# Side-chain changes in a minibinder against an acetyltransferase-like enzyme

The starting design was a 79-residue minibinder set against an acetyltransferase-like enzyme of the isoleucine patch superfamily, from Micrococcales.

Target: MTVGQFCSFAYGTRIVLGGEHQADFVSTYRFPSYPPFKEASGELAHRPTVTGGDVTIGNDVWIGHGSLILSGVSLGDGVIVGAGSVVRQNAPPYAVVVGNPARVSGFRFAPEQIEALLRIKWWDWSEDRLVAAMPQLVSDDIQGFIDAHDREG

Starting binder: HENEIITLVARDEQGREVEVEITLRDIRNLLRIVRNMPPDFRDPGARRPEDYSIEVEINGRRVTATRRDLRRALRRAAQ

Co-folded model of the target and the binder:
């Protein structure tokens, strides 16, 4: 699992890091993990448990109360997960996802603004630069922030 | 080595102390999550910052790890 900078995780959030079962086997039970079946499994007893893969959480992600993040999920930079959501699929940057299963209900900003913020990458700035930019970072003037800091667009 | 397996001592759903195996990388990232929990979003029963916690399902086991638990795991791995 990797987690970027400036993320906010509310109480009751749960992250699944592995321990999944093979849905396409004859049985989903992990016989090789338990006696007496472990001994009968031979090489199979040493195979790693199935996982959906590593969990990757970007920067500036906000996960609401009581949400569940399944293994293999990637949350892009700036994603918001609504409270009580079950996230089974990747979320693109700046998406707002809600529900069980969680689905994209919207985006925080216009596509051009998202693209600019991903170029700016303010989460990689030095502490001094972040402190100097604090009045803009904690404001609703997204376009003003972009105009001041997006030198490539 | 960030893929090194270390032991995390945490609590199960019944409050019993349990040991689970987890990577050093995962411990560090969980600690970053718990260290950055806003006061408004923390467990209302946590009296001190070291009691802030996260639920993790590791190899089918659901455990609750406090900031204190995660720090202890890192200190043991450094020795």
């Amino acid at each position: 699992m990797t987690v970027g900078q400036f993320c906010s995780f509310a109480y009751g959030t749960r992250i699944v890091l592995g321990g999944e079962h093979q849905a396409d086997f004859v049985s989903t039970y992990r016989f090789p993990s338990y006696p007496p079946f472990k001994e009968a499994s031979g090489e199979l007893a040493h195979r790693p448990t199935v996982t959906g893969g590593d969990v990757t959480i970007g920067n500036d992600v906000w996960i609401g109360h009581g949400s569940l993040i399944l293994s293999g999920v990637s949350l892009g930079d700036g994603v918001i997960v609504g409270a009580g959501s079950v996230v089974r699929q990747n979320a693109p940057p700046y998406a707002v996802v809600v529900g069980n299963p969680a689905r994209v209900s919207g985006f925080r900003f216009a596509p051009e603004q998202i693209e600019a913020l991903l170029r700016i990458k303010w989460w990689d700035w030095s502490e001094d630069r972040l402190v100097a930019a604090m009045p803009q970072l904690v404001s609703d003037d997204i376009q003003g922030f972009i105009d001041a800091h997006d030198r490539e667009g | 080595h960030e893929n090194e397996i270390i032991t995390l001592v945490a609590r199960d759903e019944q409050g019993r102390e349990v040991e689970v195996e987890i990577t050093l990388r995962d411990i560090r990232n969980l600690l970053r999550i718990v260290r950055n929990m806003p006061p408004d979003f923390r467990d209302p029963g946590a009296r001190r910052p070291e009691d802030y916690s996260i639920e993790v399902e590791i190899n089918g086991r659901r455990v609750t790890a406090t900031r204190r638990d995660l720090r202890r795991a890192l200190r043991r791995a450094a020795q």

The binder's first helix lay along the target's N-terminal stretch, where Asp26, Asn29 and Arg32 hydrogen-bonded to target backbone and Leu30 and Ile33 added nonpolar packing. The following loop met target Ala10, Tyr11 and Trp62, while the third strand paired backbone to backbone with target Ile15 and Leu17.

All structures and effects described here came from computational prediction, with nothing measured. Each step changed the best design so far, called the template.

## Step 1: D26N and R42Y

D26N with R42Y likely made the binder looser than the template. Binder Asp26 had hydrogen-bonded to target Met1's backbone and rested against Leu17, while binder Arg42 only grazed target Tyr11. Removing a negative charge near target Asp54 might have seemed helpful, but the variant could not be placed reliably, leaving the cause open.

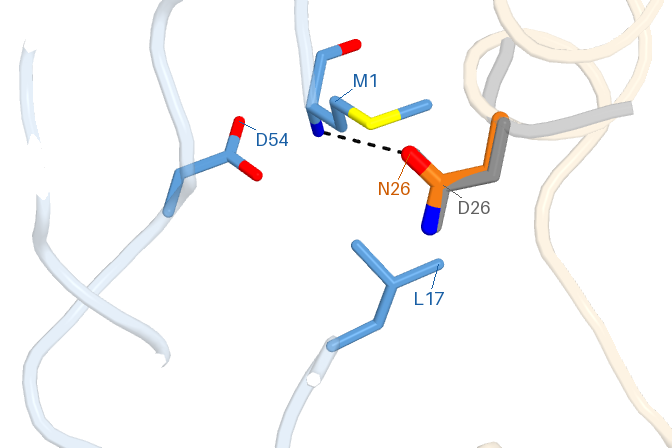
D26N, with the old side chain gray, the new one orange, and target Met1, Leu17 and Asp54 blue. Here and below, any dashes link polar atoms that lie close in one sampled model; the text follows the consensus of the predictions, so the two can differ.

## Step 2: I33M and N36F

I33M with N36F left predicted affinity about as it was. Met33 kept the contacts with target Met1, Val3 and Phe9 and reached Ile15 and Ile57 too. Where binder Asn36 had skimmed target Cys7, phenylalanine covered Val3, Cys7 and Phe9 and paired with Phe9's backbone. The extra contact brought no clear gain, so the template stayed.

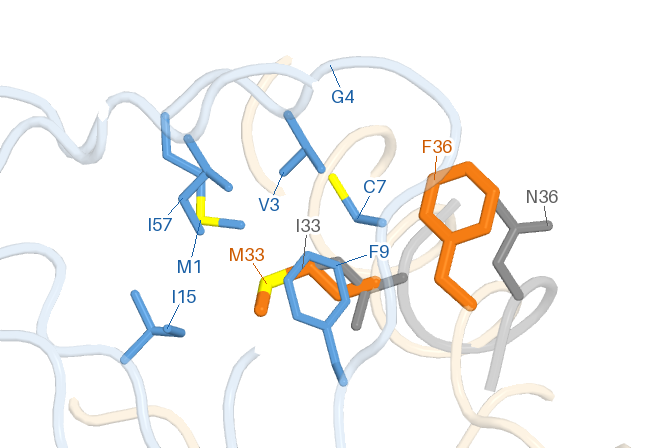
I33M and N36F beside target Met1, Val3, Cys7, Phe9, Ile15 and Ile57.

## Step 3: L30R, R42Y and G60F

With L30R, R42Y and G60F, the binder was expected to bind less tightly. Leu30 had leaned on target Met1, while the other two positions were peripheral. A charge at that nonpolar contact may have hurt, but no dependable model of the complex emerged to check this.

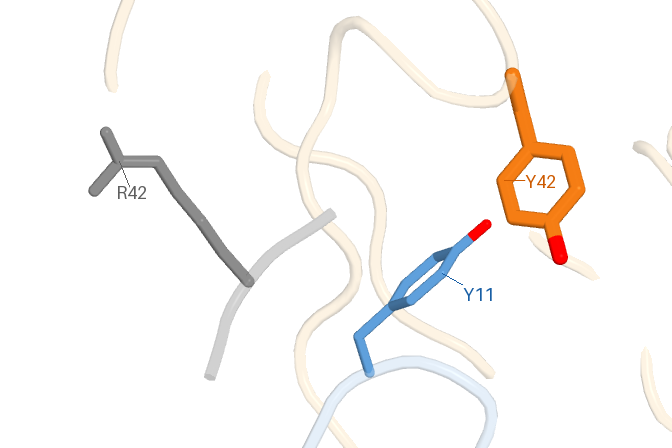
R42Y near target Tyr11, with the variant overlaid on the earlier design's pose.

## Step 4: R32K, D40N and V56K

Swapping in R32K, D40N and V56K gave a weaker predicted binder with an uncertain placement. Arg32 had hydrogen-bonded to the backbone of target Val3 and Gly4, and binder Asp40 had scarcely reached target His65. Binder Val56 had sat against target Leu17, plausibly a poor neighbour for lysine, though that change was never tested alone.

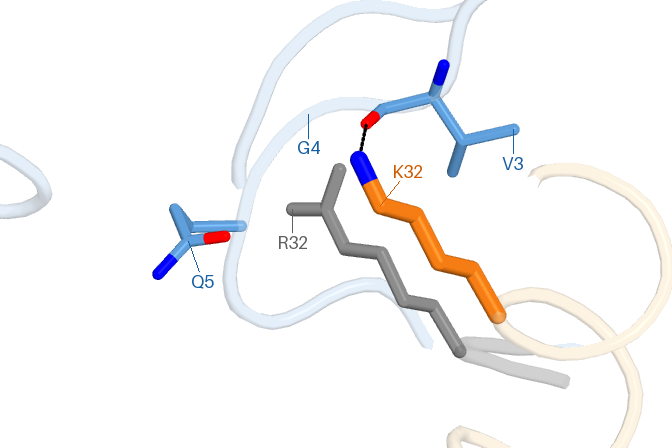
R32K beside target Val3, Gly4 and Gln5.

## Step 5: I33V and P38L

Against the template, I33V with P38L was predicted to give a better binder, and both were kept. The smaller Val33 retained only target Phe9. Binder Pro38 had hardly met Phe9, whereas leucine formed a backbone hydrogen bond with it and packed against target Ala10. Binder Asn36 also paired with Phe9, although Phe41 and Pro44 lost contacts. Proline lacks a backbone NH, so replacing it may have freed the loop to pair like a strand.

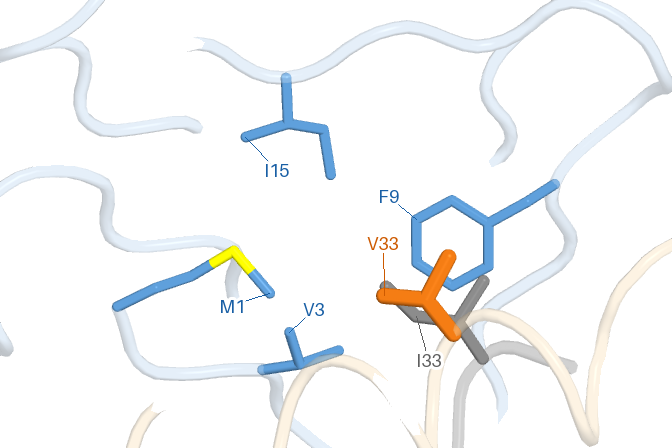
I33V among target Met1, Val3, Phe9 and Ile15.

## Step 6: D26E and E55Q

Making D26E and E55Q probably compromised binding severely, and left no trustworthy pose. Binder Glu55 had formed a salt bridge with target Arg14, which glutamine cannot do. Lengthening binder Asp26 may also have spoiled its hydrogen bond to target Met1's backbone.

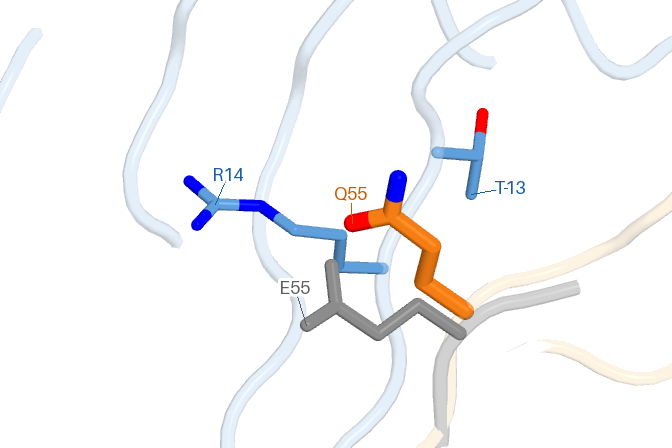
E55Q beside target Thr13 and Arg14.

## Step 7: V33I and N36G

V33I with N36G likely loosened binding relative to the template. Both original residues had touched target Phe9, and Asn36 had paired with its backbone. Glycine may have made the helix end too flexible, but the variant's position was too uncertain to separate this from the return of isoleucine.

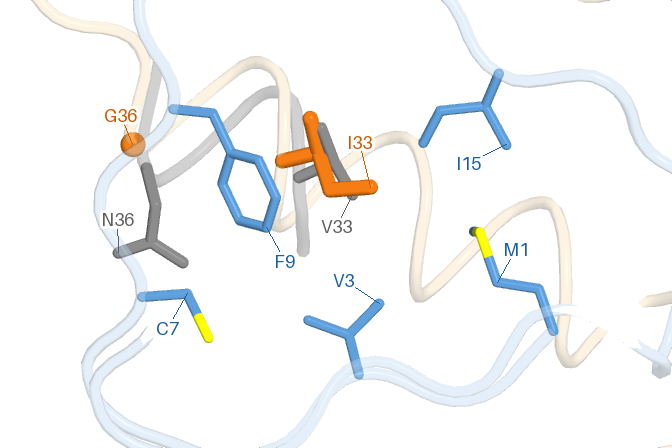
V33I and N36G near target Met1, Val3, Cys7, Phe9 and Ile15.

## Step 8: F41P, G45E and E55D

Together, F41P, G45E and E55D improved predicted affinity and entered the template. Binder positions 41 and 45 had lacked steady contacts, and afterwards Pro41 merely brushed target Tyr11. Binder Asp55 kept the packing against target Arg14 and the backbone bond to Ile15, but lost the salt bridge. That bridge thus appeared dispensable, though the contacts did not explain the gain.

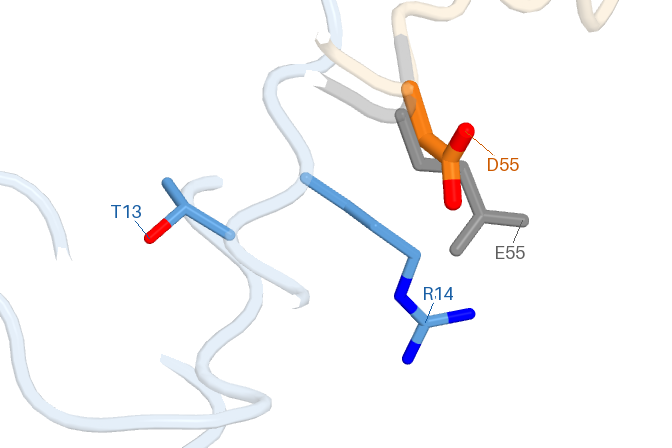
E55D next to target Thr13 and Arg14.

## Step 9: L30R, L38E and I54E

With L30R, L38E and I54E, the binder was expected to bind far less tightly. The original side chains had rested on target Met1, Ala10 and Thr13, respectively. No reliable complex was obtained, but burying charges in place of nonpolar groups was plausibly costly.

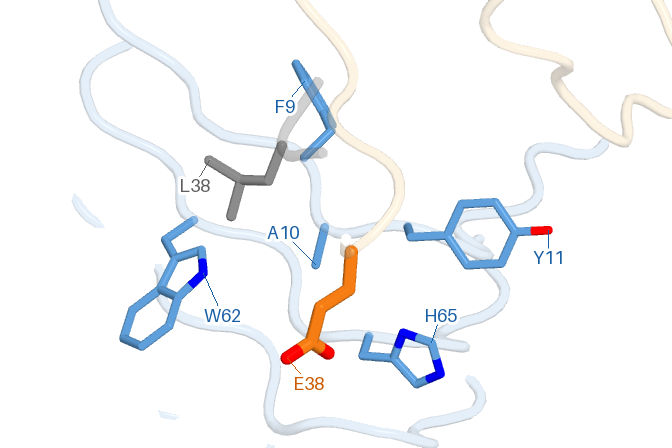
L38E, overlaid on the earlier design's pose, near target Phe9, Ala10, Tyr11, Trp62 and His65.

## Step 10: D51N and R67M

Swapping in D51N and R67M produced a stronger predicted binder, which became the template. Neither position held a steady target contact before or after. Elsewhere, binder Leu38 gained packing against target Phe9 and a backbone bond to Tyr11, suggesting an indirect effect on how the loop settled.

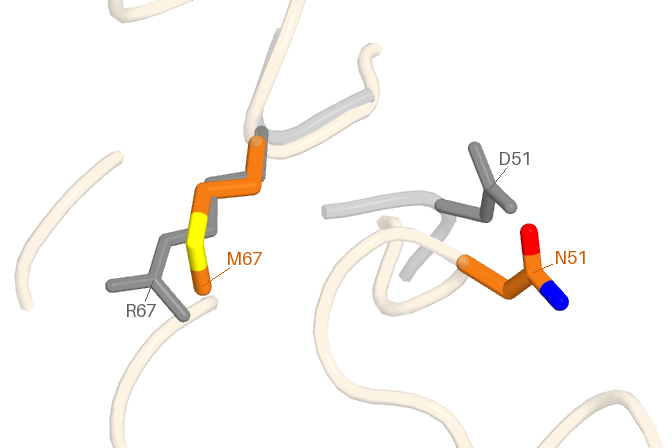
D51N and R67M, with no target residue close enough to draw.

## Step 11: N29S and R32K

Against the template, N29S with R32K was predicted to leave binding about unchanged, and neither was kept. The shorter Ser29 held on to target Met1 but gave up Thr2 and Val3. Binder Lys32 preserved arginine's hydrogen bond to target Val3's backbone and added packing there, perhaps offsetting the loss.

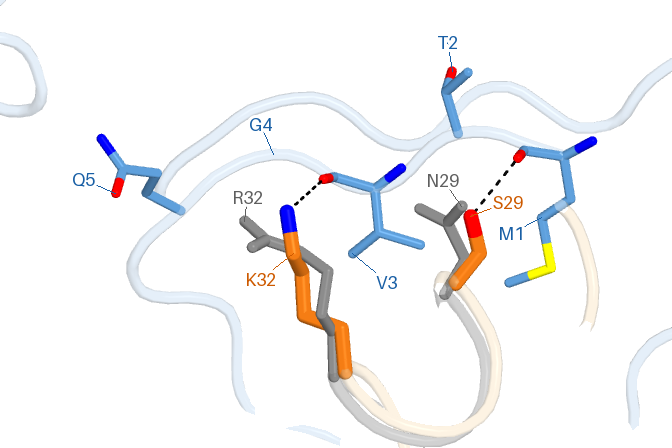
N29S and R32K along target Met1 through Gln5.

## Step 12: I54L and E57N

Making I54L and E57N probably compromised binding. Binder Leu54 still touched target Thr13, and binder Asn57 kept the backbone bonds to target Ile15 and Leu17 and the packing against Val16. Binder Val33 even gained target Ile15, so the contacts did not account for the decline.

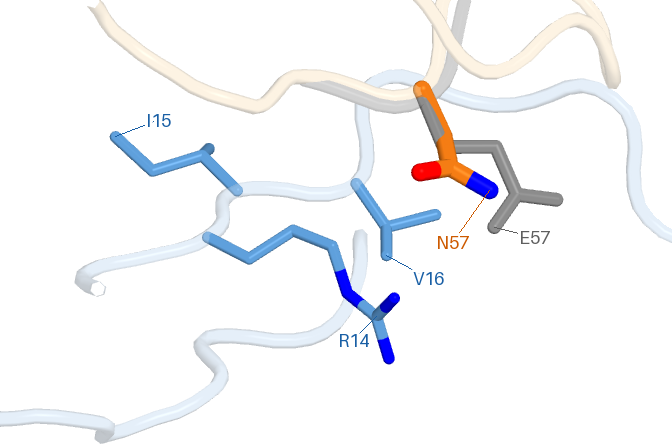
E57N beside target Arg14, Ile15 and Val16.

## Step 13: I22T and M37Y

I22T with M37Y likely made the binder tighter, and both were carried forward. Position 22 had no steady target contact either way. Binder Met37 had lain against target Phe9, whereas tyrosine met Tyr11. Contact between aromatic rings could explain the gain, although M37Y was not tested alone.

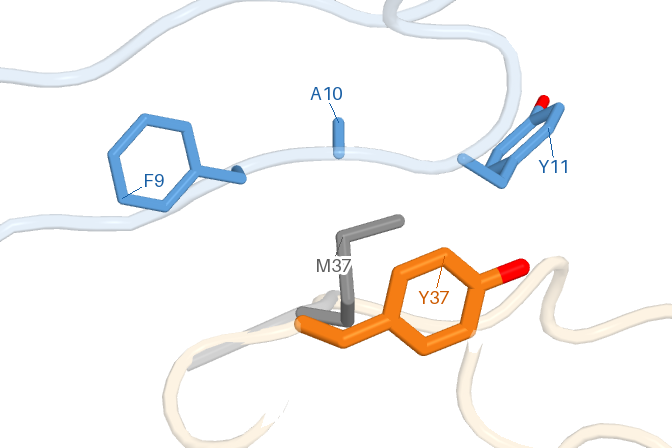
M37Y near target Phe9, Ala10 and Tyr11.

## Step 14: Y37I, D55V and N59S

Y37I, D55V and N59S together weakened predicted affinity. Binder residue 37 shifted from target Tyr11 back to Phe9, while Val55 kept aspartate's contacts. Binder Asn59 had hydrogen-bonded to target Thr49, which the shorter serine only grazed. Losing either that bond or the aromatic pairing may have mattered.

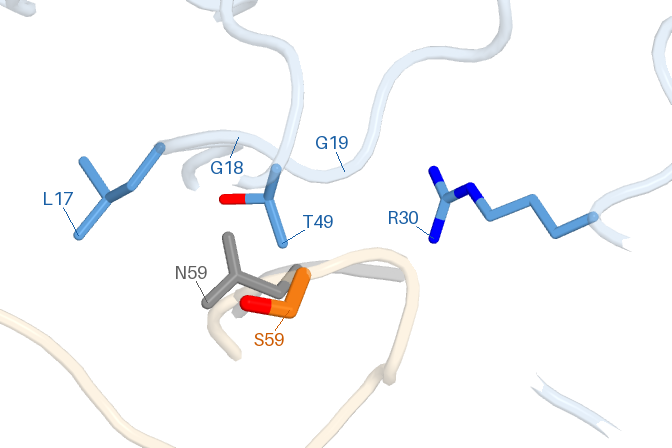
N59S near target Leu17, Gly18, Gly19, Arg30 and Thr49.

## Step 15: N36Q and L38M

With N36Q and L38M, the binder was expected to bind less tightly. Met38 kept leucine's contacts along target Ser8 to Tyr11, and binder Gln36 added hydrogen bonds to the backbone of target Gly4, Phe6 and Cys7. The contacts offered no explanation, though more flexible side chains can cost more to hold in place.

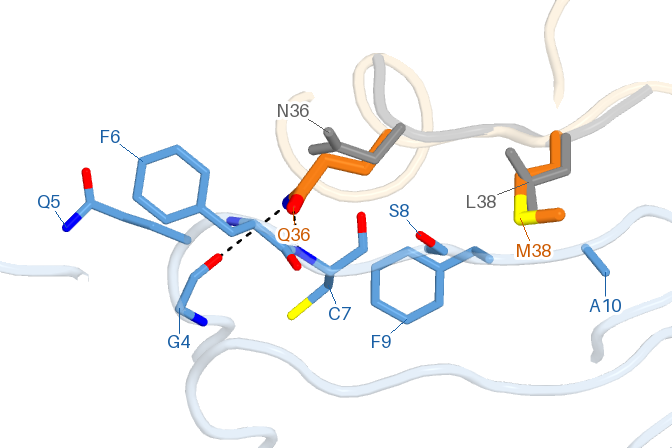
L38M and N36Q along target Gly4 through Ala10.

## Step 16: D40N, E57Q and N59G

Swapping in D40N, E57Q and N59G left a weaker predicted binder. Residue 40 stayed against target Tyr11, and binder Gln57 added hydrogen bonds to target Gly18. Binder Gly59, however, lost the bond to target Thr49, echoing step 14 and suggesting that this bond was useful.

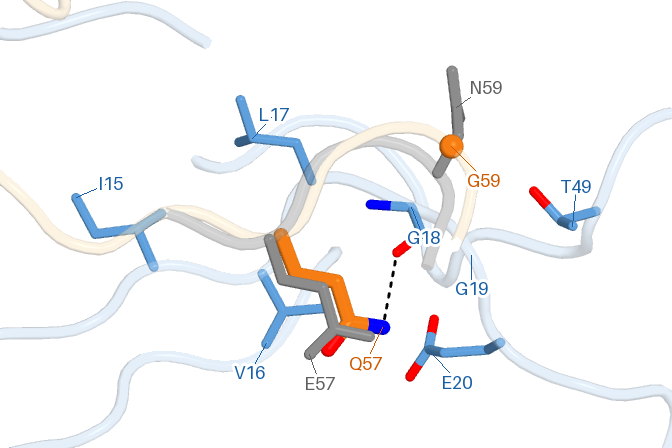
E57Q and N59G beside target Ile15 through Glu20 and Thr49.

## The final design

The best design came from step 13 and was predicted to bind far better than the start. It carried I22T, I33V, M37Y, P38L, F41P, G45E, D51N, E55D and R67M.

Final binder: HENEIITLVARDEQGREVEVETTLRDIRNLLRVVRNYLPDPRDPEARRPENYSIDVEINGRRVTATMRDLRRALRRAAQ

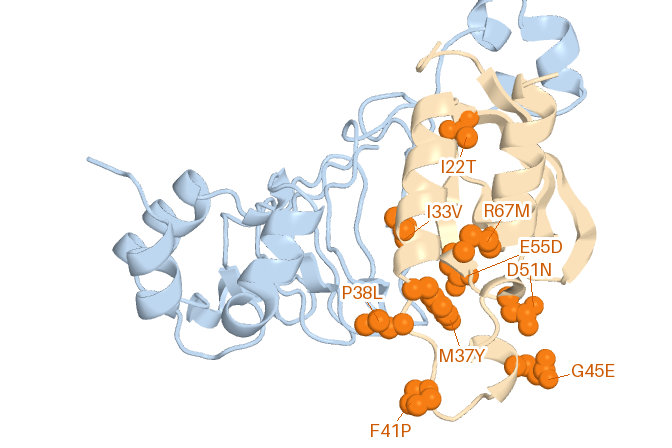
The final complex, with the target pale blue, the binder pale orange and side chains that differ from the start as orange spheres.

## What this target wants

The predictions favored backbone pairing along two target stretches: binder Asn36 and Leu38 with target Phe9 and Tyr11, and binder Asp55 and Glu57 with target Ile15 and Leu17. Around these, they favored nonpolar binder side chains at 30, 33, 38, 54 and 56, tyrosine at 37 against target Tyr11, and asparagine at 59 reaching target Thr49. Polar binder residues Asp26, Asn29 and Arg32 held the target's N-terminal backbone, with serine at 29 and lysine at 32 tolerated together.

The predictions disfavored combinations that put charges at binder positions 30, 38, 54 or 56, or replaced Asp26, Glu57 or Asn59. Because changes always came in groups, these assignments remain inferences. Extra contacts alone were a poor guide, since several variants gained them without any improvement in predicted binding.